Interviewer: A lone tyrosine stands out at this site, the only aromatic side chain on a helical surface rich in leucine. It belongs to a mobilization protein from Telmatospirillum siberiense, the target for a 72-residue minibinder.

Target sequence: MLDQAREATMGQVEELEARRAKLEARLAEVKRRQKAVEQAAVARTASADRKVDARRKIVLGGVLLALLRSNPAALDYMRRALPPLAAERDRPLLTTVLDGLGAPVSGQNGDRAVV

Starting binder: VYEAFFDALERHAERVRRGGDPDPPGLRAVLEVLEQAVRLVASAGDLSEEERREAIRELREAMRSIREGLAQ

Co-folded model of the target and the binder:
Amino acid sequence: MLDQAREATMGQVEELEARRAKLEARLAEVKRRQKAVEQAAVARTASADRKVDARRKIVLGGVLLALLRSNPAALDYMRRALPPLAAERDRPLLTTVLDGLGAPVSGQNGDRAVV
Amino acid sequence: VYEAFFDALERHAERVRRGGDPDPPGLRAVLEVLEQAVRLVASAGDLSEEERREAIRELREAMRSIREGLAQ
Repeated sequence: MLDQAREATMGQVEELEARRAKLEARLAEVKRRQKAVEQAAVARTASADRKVDARRKIVLGGVLLALLRSNPAALDYMRRALPPLAAERDRPLLTTVLDGLGAPVSGQNGDRAVV
Repeated sequence: VYEAFFDALERHAERVRRGGDPDPPGLRAVLEVLEQAVRLVASAGDLSEEERREAIRELREAMRSIREGLAQ
């Protein structure tokens, strides 16, 4: 009788199809994980770029503010021009910082040698 | 606070580029400060090469905008 041989062959086909389905499921999972890893890497790169931009602006602001102490004309100009352009929340801070740079005044009075 | 200062400077440079400014001697003094800043940043050891290059590029962009406004 060929019925048992045919049943064994059908069992092998079903087993191979089950293995194929498992491999296809694993492949789909690997592709999904790979895509998630790639998207996470893109997000980390974007976050690092924003941190570099903020750090760069902080350094640039610090350098410029330090140089303004030695250039009274530029300081006077920026004291008048920049606060109106700042966001409303930043304006008091910016005004305070620029005023704090100040002209170097107290130490240049004639009092140095009077004692 | 330093970041807000530079952001305001960039906005001011763009305004000057578009419409000029009634105080050219003040703007020339600002250009001198920007030129000094480029030299300091170029020789600063505090920044990575990438940070330094980008910082100089931003400074020069602001200087160009101010120069365009002065040419008006």

How should I read the trials?

Designer: Every structure and binding outcome here is computed, not measured. Each trial is compared with the parent sequence, the best design so far, which changes only when a variant beats it. Substitutions are always in the binder, and the residues they touch are the target's.

Interviewer: Ala4, in the binder's first helix, rests against target Asp90. Is Ala4 to Val deleterious to binding?

Designer: No, it is predicted to be neutral. Valine meets the same aspartate, which probably has little use for extra hydrocarbon.

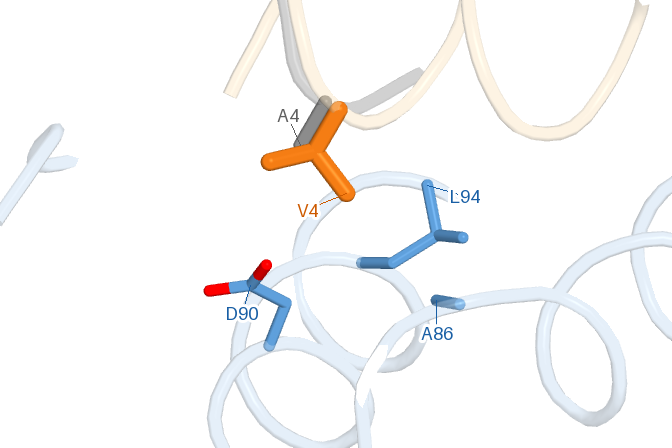
Ala4 to Val near Ala86, Asp90 and Leu94, with the old side chain gray, the new one orange and target residues blue. Only one of the repeated predictions is pictured each time, with dashes for its possible hydrogen bonds; only those that persist from model to model count as bonds in the text.

Interviewer: Loop residue Asp21 hydrogen-bonds to target Tyr77, and Val30 in the second helix touches Ala74, Tyr77 and Met78. Characterise the outcome of Asp21 to Ala with Val30 to Thr.

Designer: Predicted binding is essentially unchanged. Alanine lets go of the target and threonine keeps only Met78, so that hydrogen bond seems dispensable.

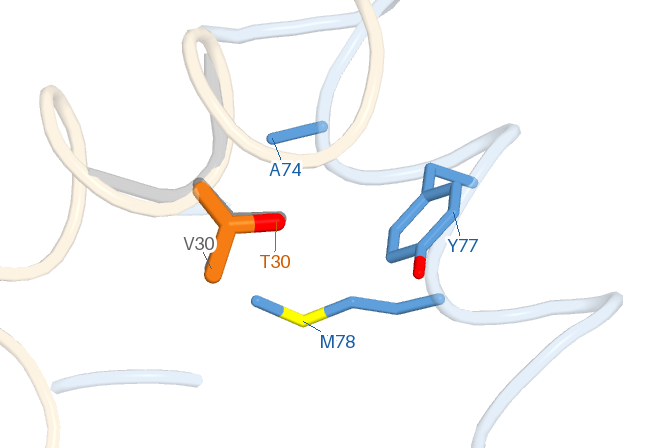
Val30 to Thr beside target Ala74, Tyr77 and Met78.

Interviewer: Leu27, in the second helix, also leans on Tyr77. Is Leu27 to Ala worth pursuing?

Designer: Not for binding, which is predicted to hold level. Alanine still reaches the ring, suggesting leucine's length adds little.

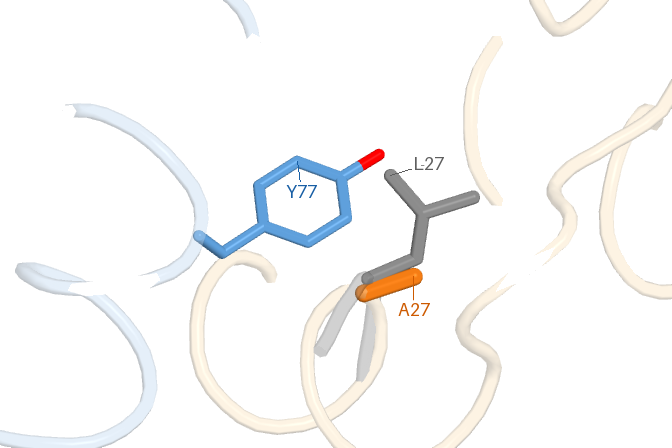
Leu27 to Ala against target Tyr77.

Interviewer: Along that helix, Gln36 touches target Leu67 and Val41 grazes Leu60. Is Gln36 to Arg with Val41 to Trp harmful or helpful?

Designer: Harmful, in the prediction. Arginine keeps Leu67 and tryptophan lies against Val59 and Leu60, but binder Leu9 loses Leu82, and binder Glu51 its salt bridge to Arg55. The bulky ring may shift the fit, though either substitution could be responsible.

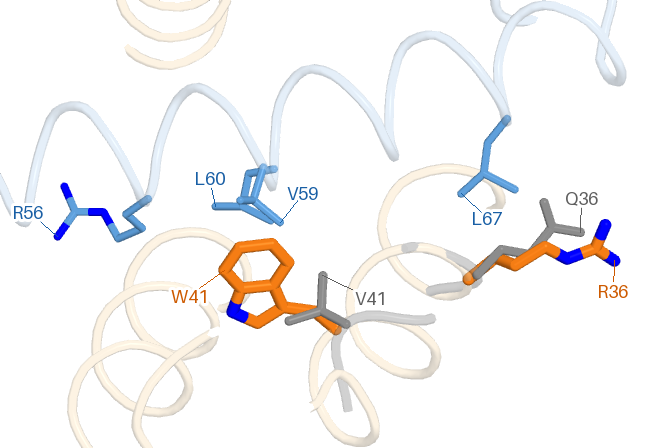
Val41 to Trp and Gln36 to Arg with target Arg56, Val59, Leu60 and Leu67.

Interviewer: Leu59, in the third helix, meets target Leu60 and Leu64. Does Leu59 to Phe undermine what the parent sequence does well?

Designer: Yes, modelled binding weakens. Phenylalanine keeps both partners, but the binder's first helix loses touch with Ala54, Gly62 and Leu98. A rigid ring may fit poorly here and displace that helix.

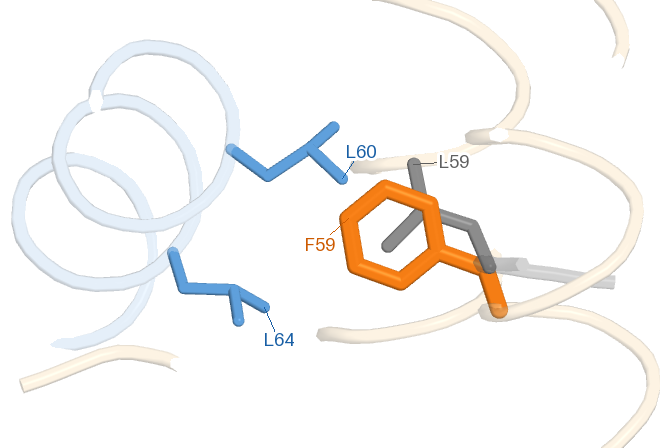
Leu59 to Phe beside target Leu60 and Leu64.

Interviewer: Ala4 touches Asp90, and Leu40 in the second helix contacts target Val63 and Leu67. Would I regret ordering Ala4 to His with Leu40 to Val?

Designer: Not really; expected binding is similar. Histidine stays on Asp90, while the shorter valine keeps only Val63. Contacts with Ala54, Leu82 and Leu98 also lapse, apparently at little net cost.

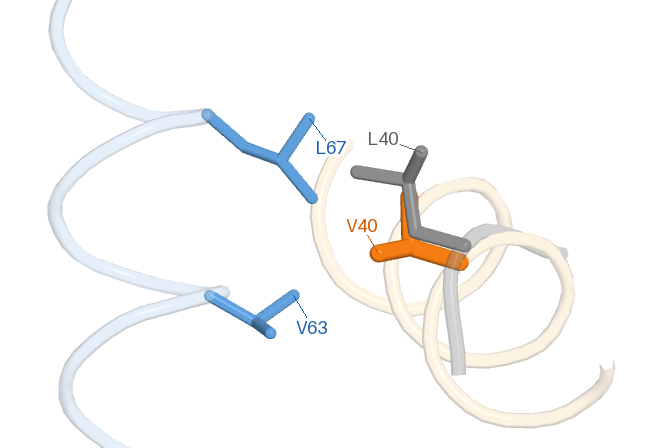
Leu40 to Val near target Val63 and Leu67.

Interviewer: Arg15, in the first helix, lies against target Leu85. Is Arg15 to Met deleterious?

Designer: No, the prediction is neutral. Methionine also covers Leu85, probably standing in for arginine's hydrocarbon stem, although binder Leu9 loses Leu82.

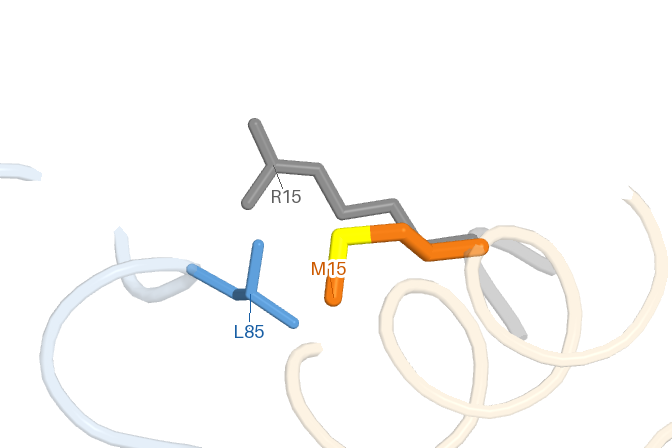
Arg15 to Met beside target Leu85.

Interviewer: Glu3, early in that helix, touches target Ala54 and Lys57. How would you characterise Glu3 to Leu?

Designer: As leaving modelled binding about the same. Leucine keeps both and adds Ile58, so neither the charge nor added hydrophobic contact seems decisive.

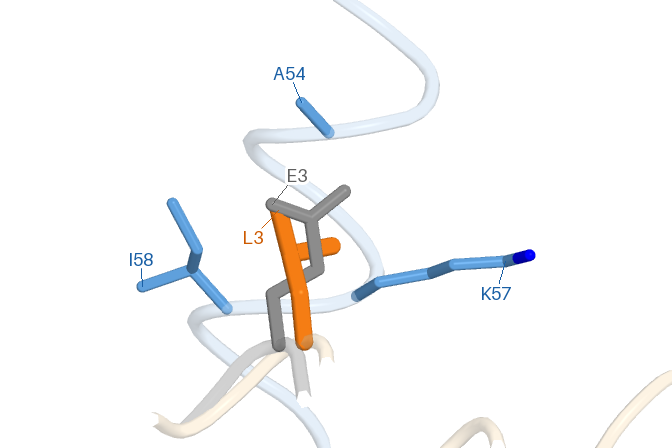
Glu3 to Leu with target Ala54, Lys57 and Ile58.

Interviewer: Phe5 nestles among target Leu64, Leu65, Leu68, Met78, Leu82, Leu94 and Leu98, and Leu9, a turn later, touches Met78 and Leu82. Is Phe5 to Met with Leu9 to Phe worth pursuing?

Designer: Not for binding; the prediction hardly moves. Methionine gives up Leu68, Met78 and Leu98, while the new phenylalanine adds Leu64. One side chain may compensate for the other, but neither is tested alone.

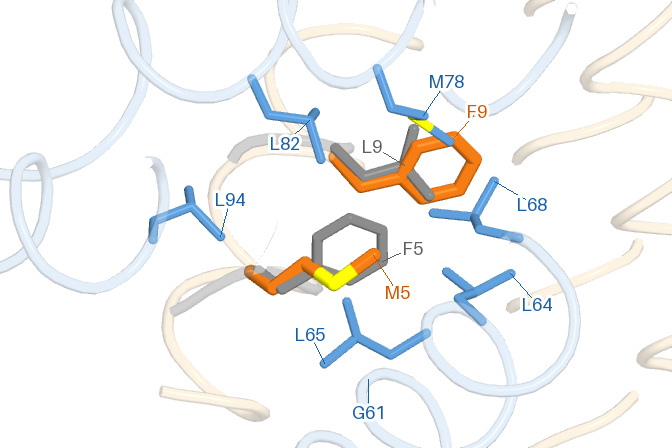
Phe5 to Met and Leu9 to Phe among target Gly61, Leu64, Leu65, Leu68, Met78, Leu82 and Leu94.

Interviewer: Back to Glu3, on Ala54 and Lys57. Is Glu3 to Ala harmful or helpful?

Designer: Neither; it is computed as roughly neutral. Alanine retains only Lys57. Together with the leucine result, that suggests a permissive position.

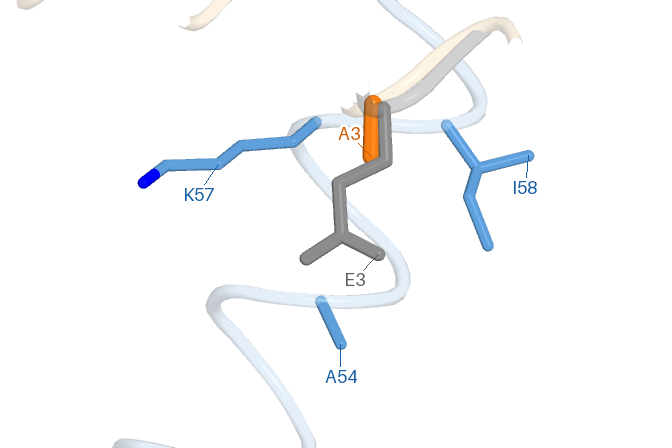
Glu3 to Ala near target Ala54, Lys57 and Ile58.

Interviewer: Val1, at the binder's tip, contacts target Leu93 and Val97. Does Val1 to Ser undermine the parent sequence?

Designer: No, it builds on it: predicted binding improves, and this becomes the parent sequence. Serine holds no steady contact, and binder Leu9 loses Leu82, so contacts don't explain the gain. A small polar residue may suit the start of the helix.

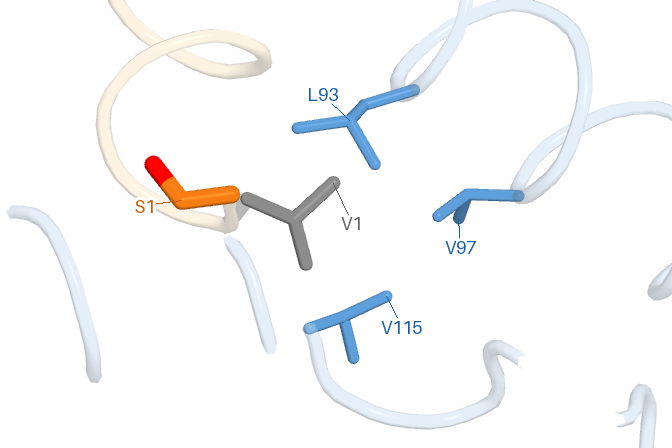
Val1 to Ser near target Leu93, Val97 and Val115.

Interviewer: Tyr2 lies across target Ile58, Gly61, Gly62 and Leu65, while binder Ala55, in the third helix, touches Arg56 and Leu60. Would I regret Tyr2 to Ala with Ala55 to Met?

Designer: No, expected binding improves, and both substitutions carry forward. Ala2 keeps Ile58 and Gly61, and Met55 extends to Val59. Binder Phe5 gains Gly61 and binder Glu58 gains Leu60, though some other contacts fade. Removing the ring may let the helix settle against the glycines, or methionine may fill a hydrophobic gap; the credit can't be divided.

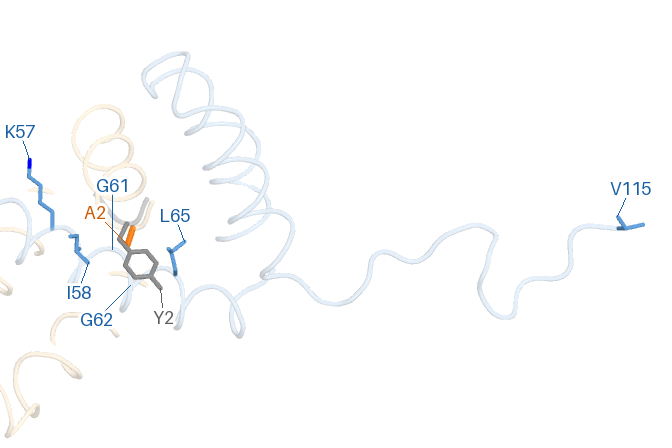
Tyr2 to Ala with target Lys57, Ile58, Gly61, Gly62, Leu65 and Val115.

Interviewer: Ser1 now just brushes target Val97. Is Ser1 to Val deleterious in this setting?

Designer: Yes, deleterious by the prediction. Valine regains Leu93 and Val97, yet again does worse than serine. Hydrophobic contact at this tip apparently doesn't pay for itself.

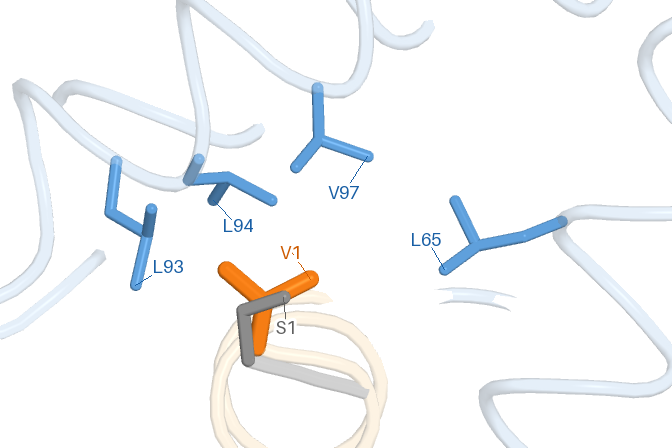
Ser1 to Val near target Leu65, Leu93, Leu94 and Val97.

Interviewer: His12, in the first helix, hydrogen-bonds to target Tyr77 and also touches Ala81, Leu82 and Leu85. Characterise His12 to Leu.

Designer: Improved predicted binding, so Leu12 joins the parent sequence. It keeps those neighbours without the hydrogen bond, and this mostly nonpolar patch probably prefers leucine to a polar ring. Binder Ser1 picks up Leu93 and binder Ala8 picks up Ala86, while Phe5 loses Met78.

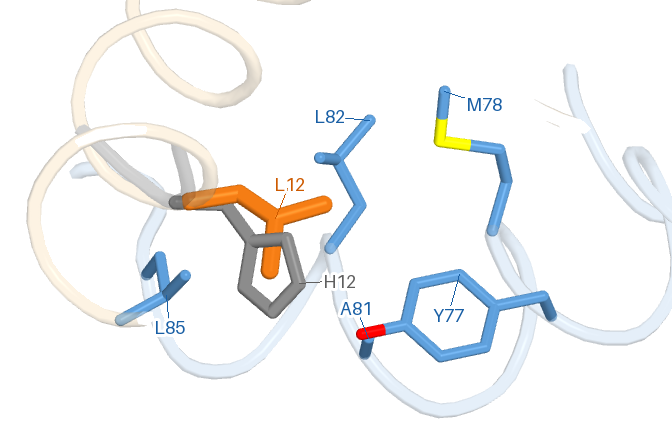
His12 to Leu among target Tyr77, Met78, Ala81, Leu82 and Leu85.

Interviewer: Leu27 sits on Tyr77, and Leu40 now on Leu67. Is combining Leu27 to Ala with Leu40 to Val worthwhile?

Designer: Not for binding, which is modelled as much the same. Alanine only skims Tyr77, while valine reaches Val63 and Leu67. Both positions again seem to tolerate trimming.

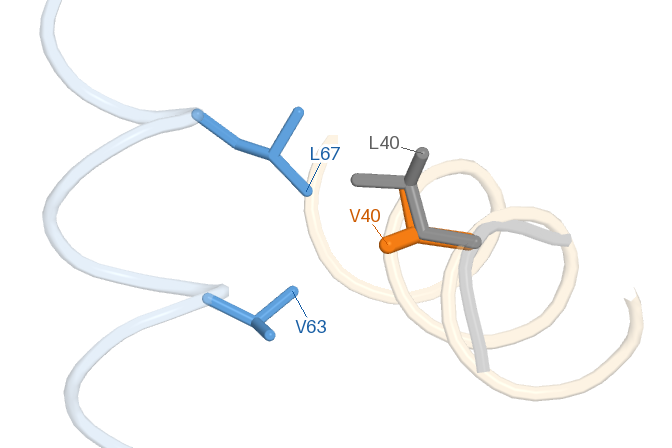
Leu40 to Val beside target Val63 and Leu67.

Interviewer: Asp7, in the first helix, forms a salt bridge with target Lys57, and Leu12 covers Tyr77, Ala81, Leu82 and Leu85. Is Asp7 to Asn with Leu12 to Ile harmful or helpful?

Designer: It is predicted to be harmful. Asparagine trades the salt bridge for a hydrogen bond, and isoleucine adds Met78. Meanwhile binder Phe5 loses Leu94 and Leu98, and binder Ala37 loses Leu64. The missing charge could be responsible, or isoleucine's branching near the backbone, which suits helices less well.

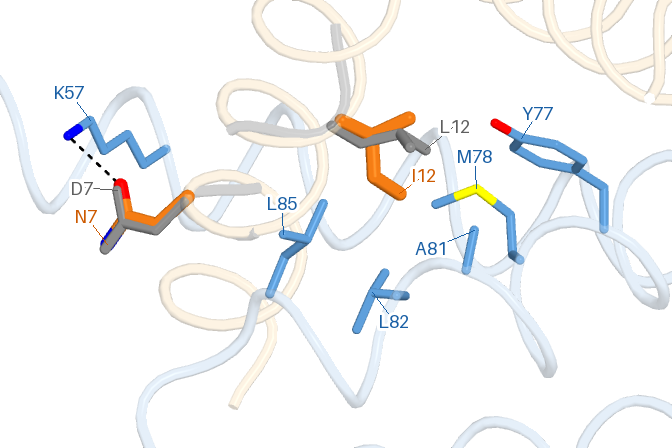
Leu12 to Ile and Asp7 to Asn with target Lys57, Tyr77, Met78, Ala81, Leu82 and Leu85.

Interviewer: Glu10, a turn beyond Asp7, only grazes Lys57. Does Glu10 to Gln undermine the parent sequence?

Designer: No, it keeps pace in the prediction. Glutamine is just as peripheral, so this charge probably contributes little.

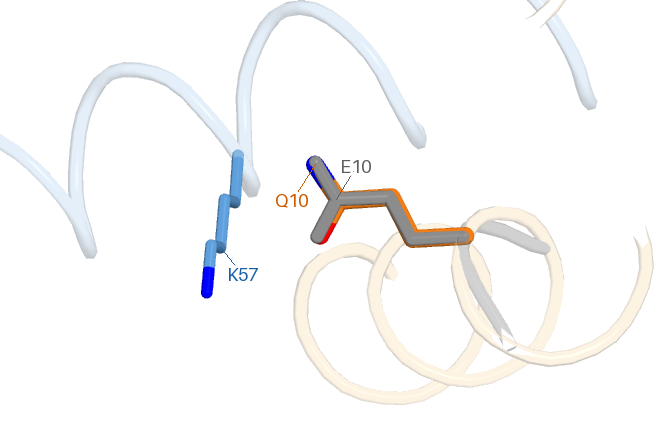
Glu10 to Gln near target Lys57.

Interviewer: Ser1 touches target Leu93, and Glu58 in the third helix forms a salt bridge with Arg56. Would I regret Ser1 to Asn with Glu58 to Gln?

Designer: Not really; expected binding is unchanged. Asparagine touches Leu93 and Val97 while keeping the tip polar, and glutamine leaves Arg56 for Leu60. The salt bridge looks expendable, unless the substitutions offset each other.

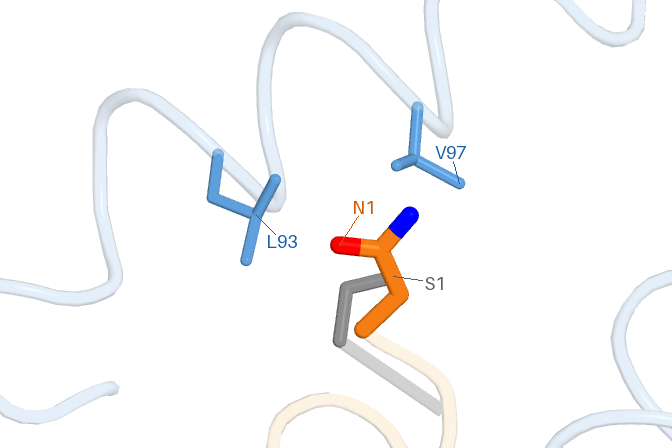
Ser1 to Asn near target Leu93 and Val97.

Interviewer: Val30 contacts target Ala74, Tyr77 and Met78. Is Val30 to Ala deleterious?

Designer: No, it is computed to be neutral. Alanine keeps only Tyr77, but binder Leu9 now reaches Met78, perhaps making up the difference.

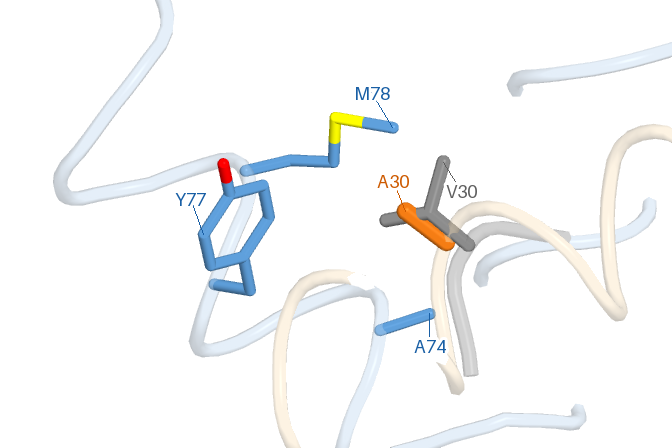
Val30 to Ala beside target Ala74, Tyr77 and Met78.

Interviewer: Which design comes out best overall?

Designer: The one carrying Val1 to Ser, Tyr2 to Ala, His12 to Leu and Ala55 to Met. It is predicted to bind far better than the start, with a confidently modelled interface.

Final binder: SAEAFFDALERLAERVRRGGDPDPPGLRAVLEVLEQAVRLVASAGDLSEEERREMIRELREAMRSIREGLAQ

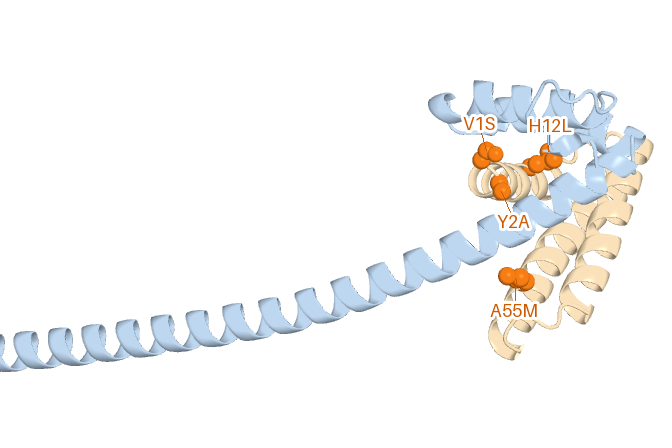
The whole final complex, with the target pale blue, the binder pale orange and side chains that differ from the start as orange spheres.

Interviewer: So what does this target want from a binder?

Designer: The predictions favor a hydrophobic face with carefully sized side chains. Binder Phe5 occupies the target's leucine cluster, while binder Phe6 and Leu59 cover Leu60 and Leu64, and the second helix lines Leu67 and Tyr77. At binder position 12, leucine is preferred to histidine against Tyr77, Ala81, Leu82 and Leu85.

They also favor a small polar residue at binder position 1, and Ala2 beside target Gly61 together with Met55 over target Val59 and Leu60. Binder Asp7 is prudently kept opposite Lys57, though its contribution is never isolated. Binder positions 3, 4, 10, 15, 27, 30 and 40 tolerate the changes tried.

They disfavor valine at position 1, phenylalanine at 59, Arg36 paired with Trp41, and Asn7 paired with Ile12. Added contact alone is a poor guide here, since several variants touch more of the target at the substituted position and are still predicted to bind worse.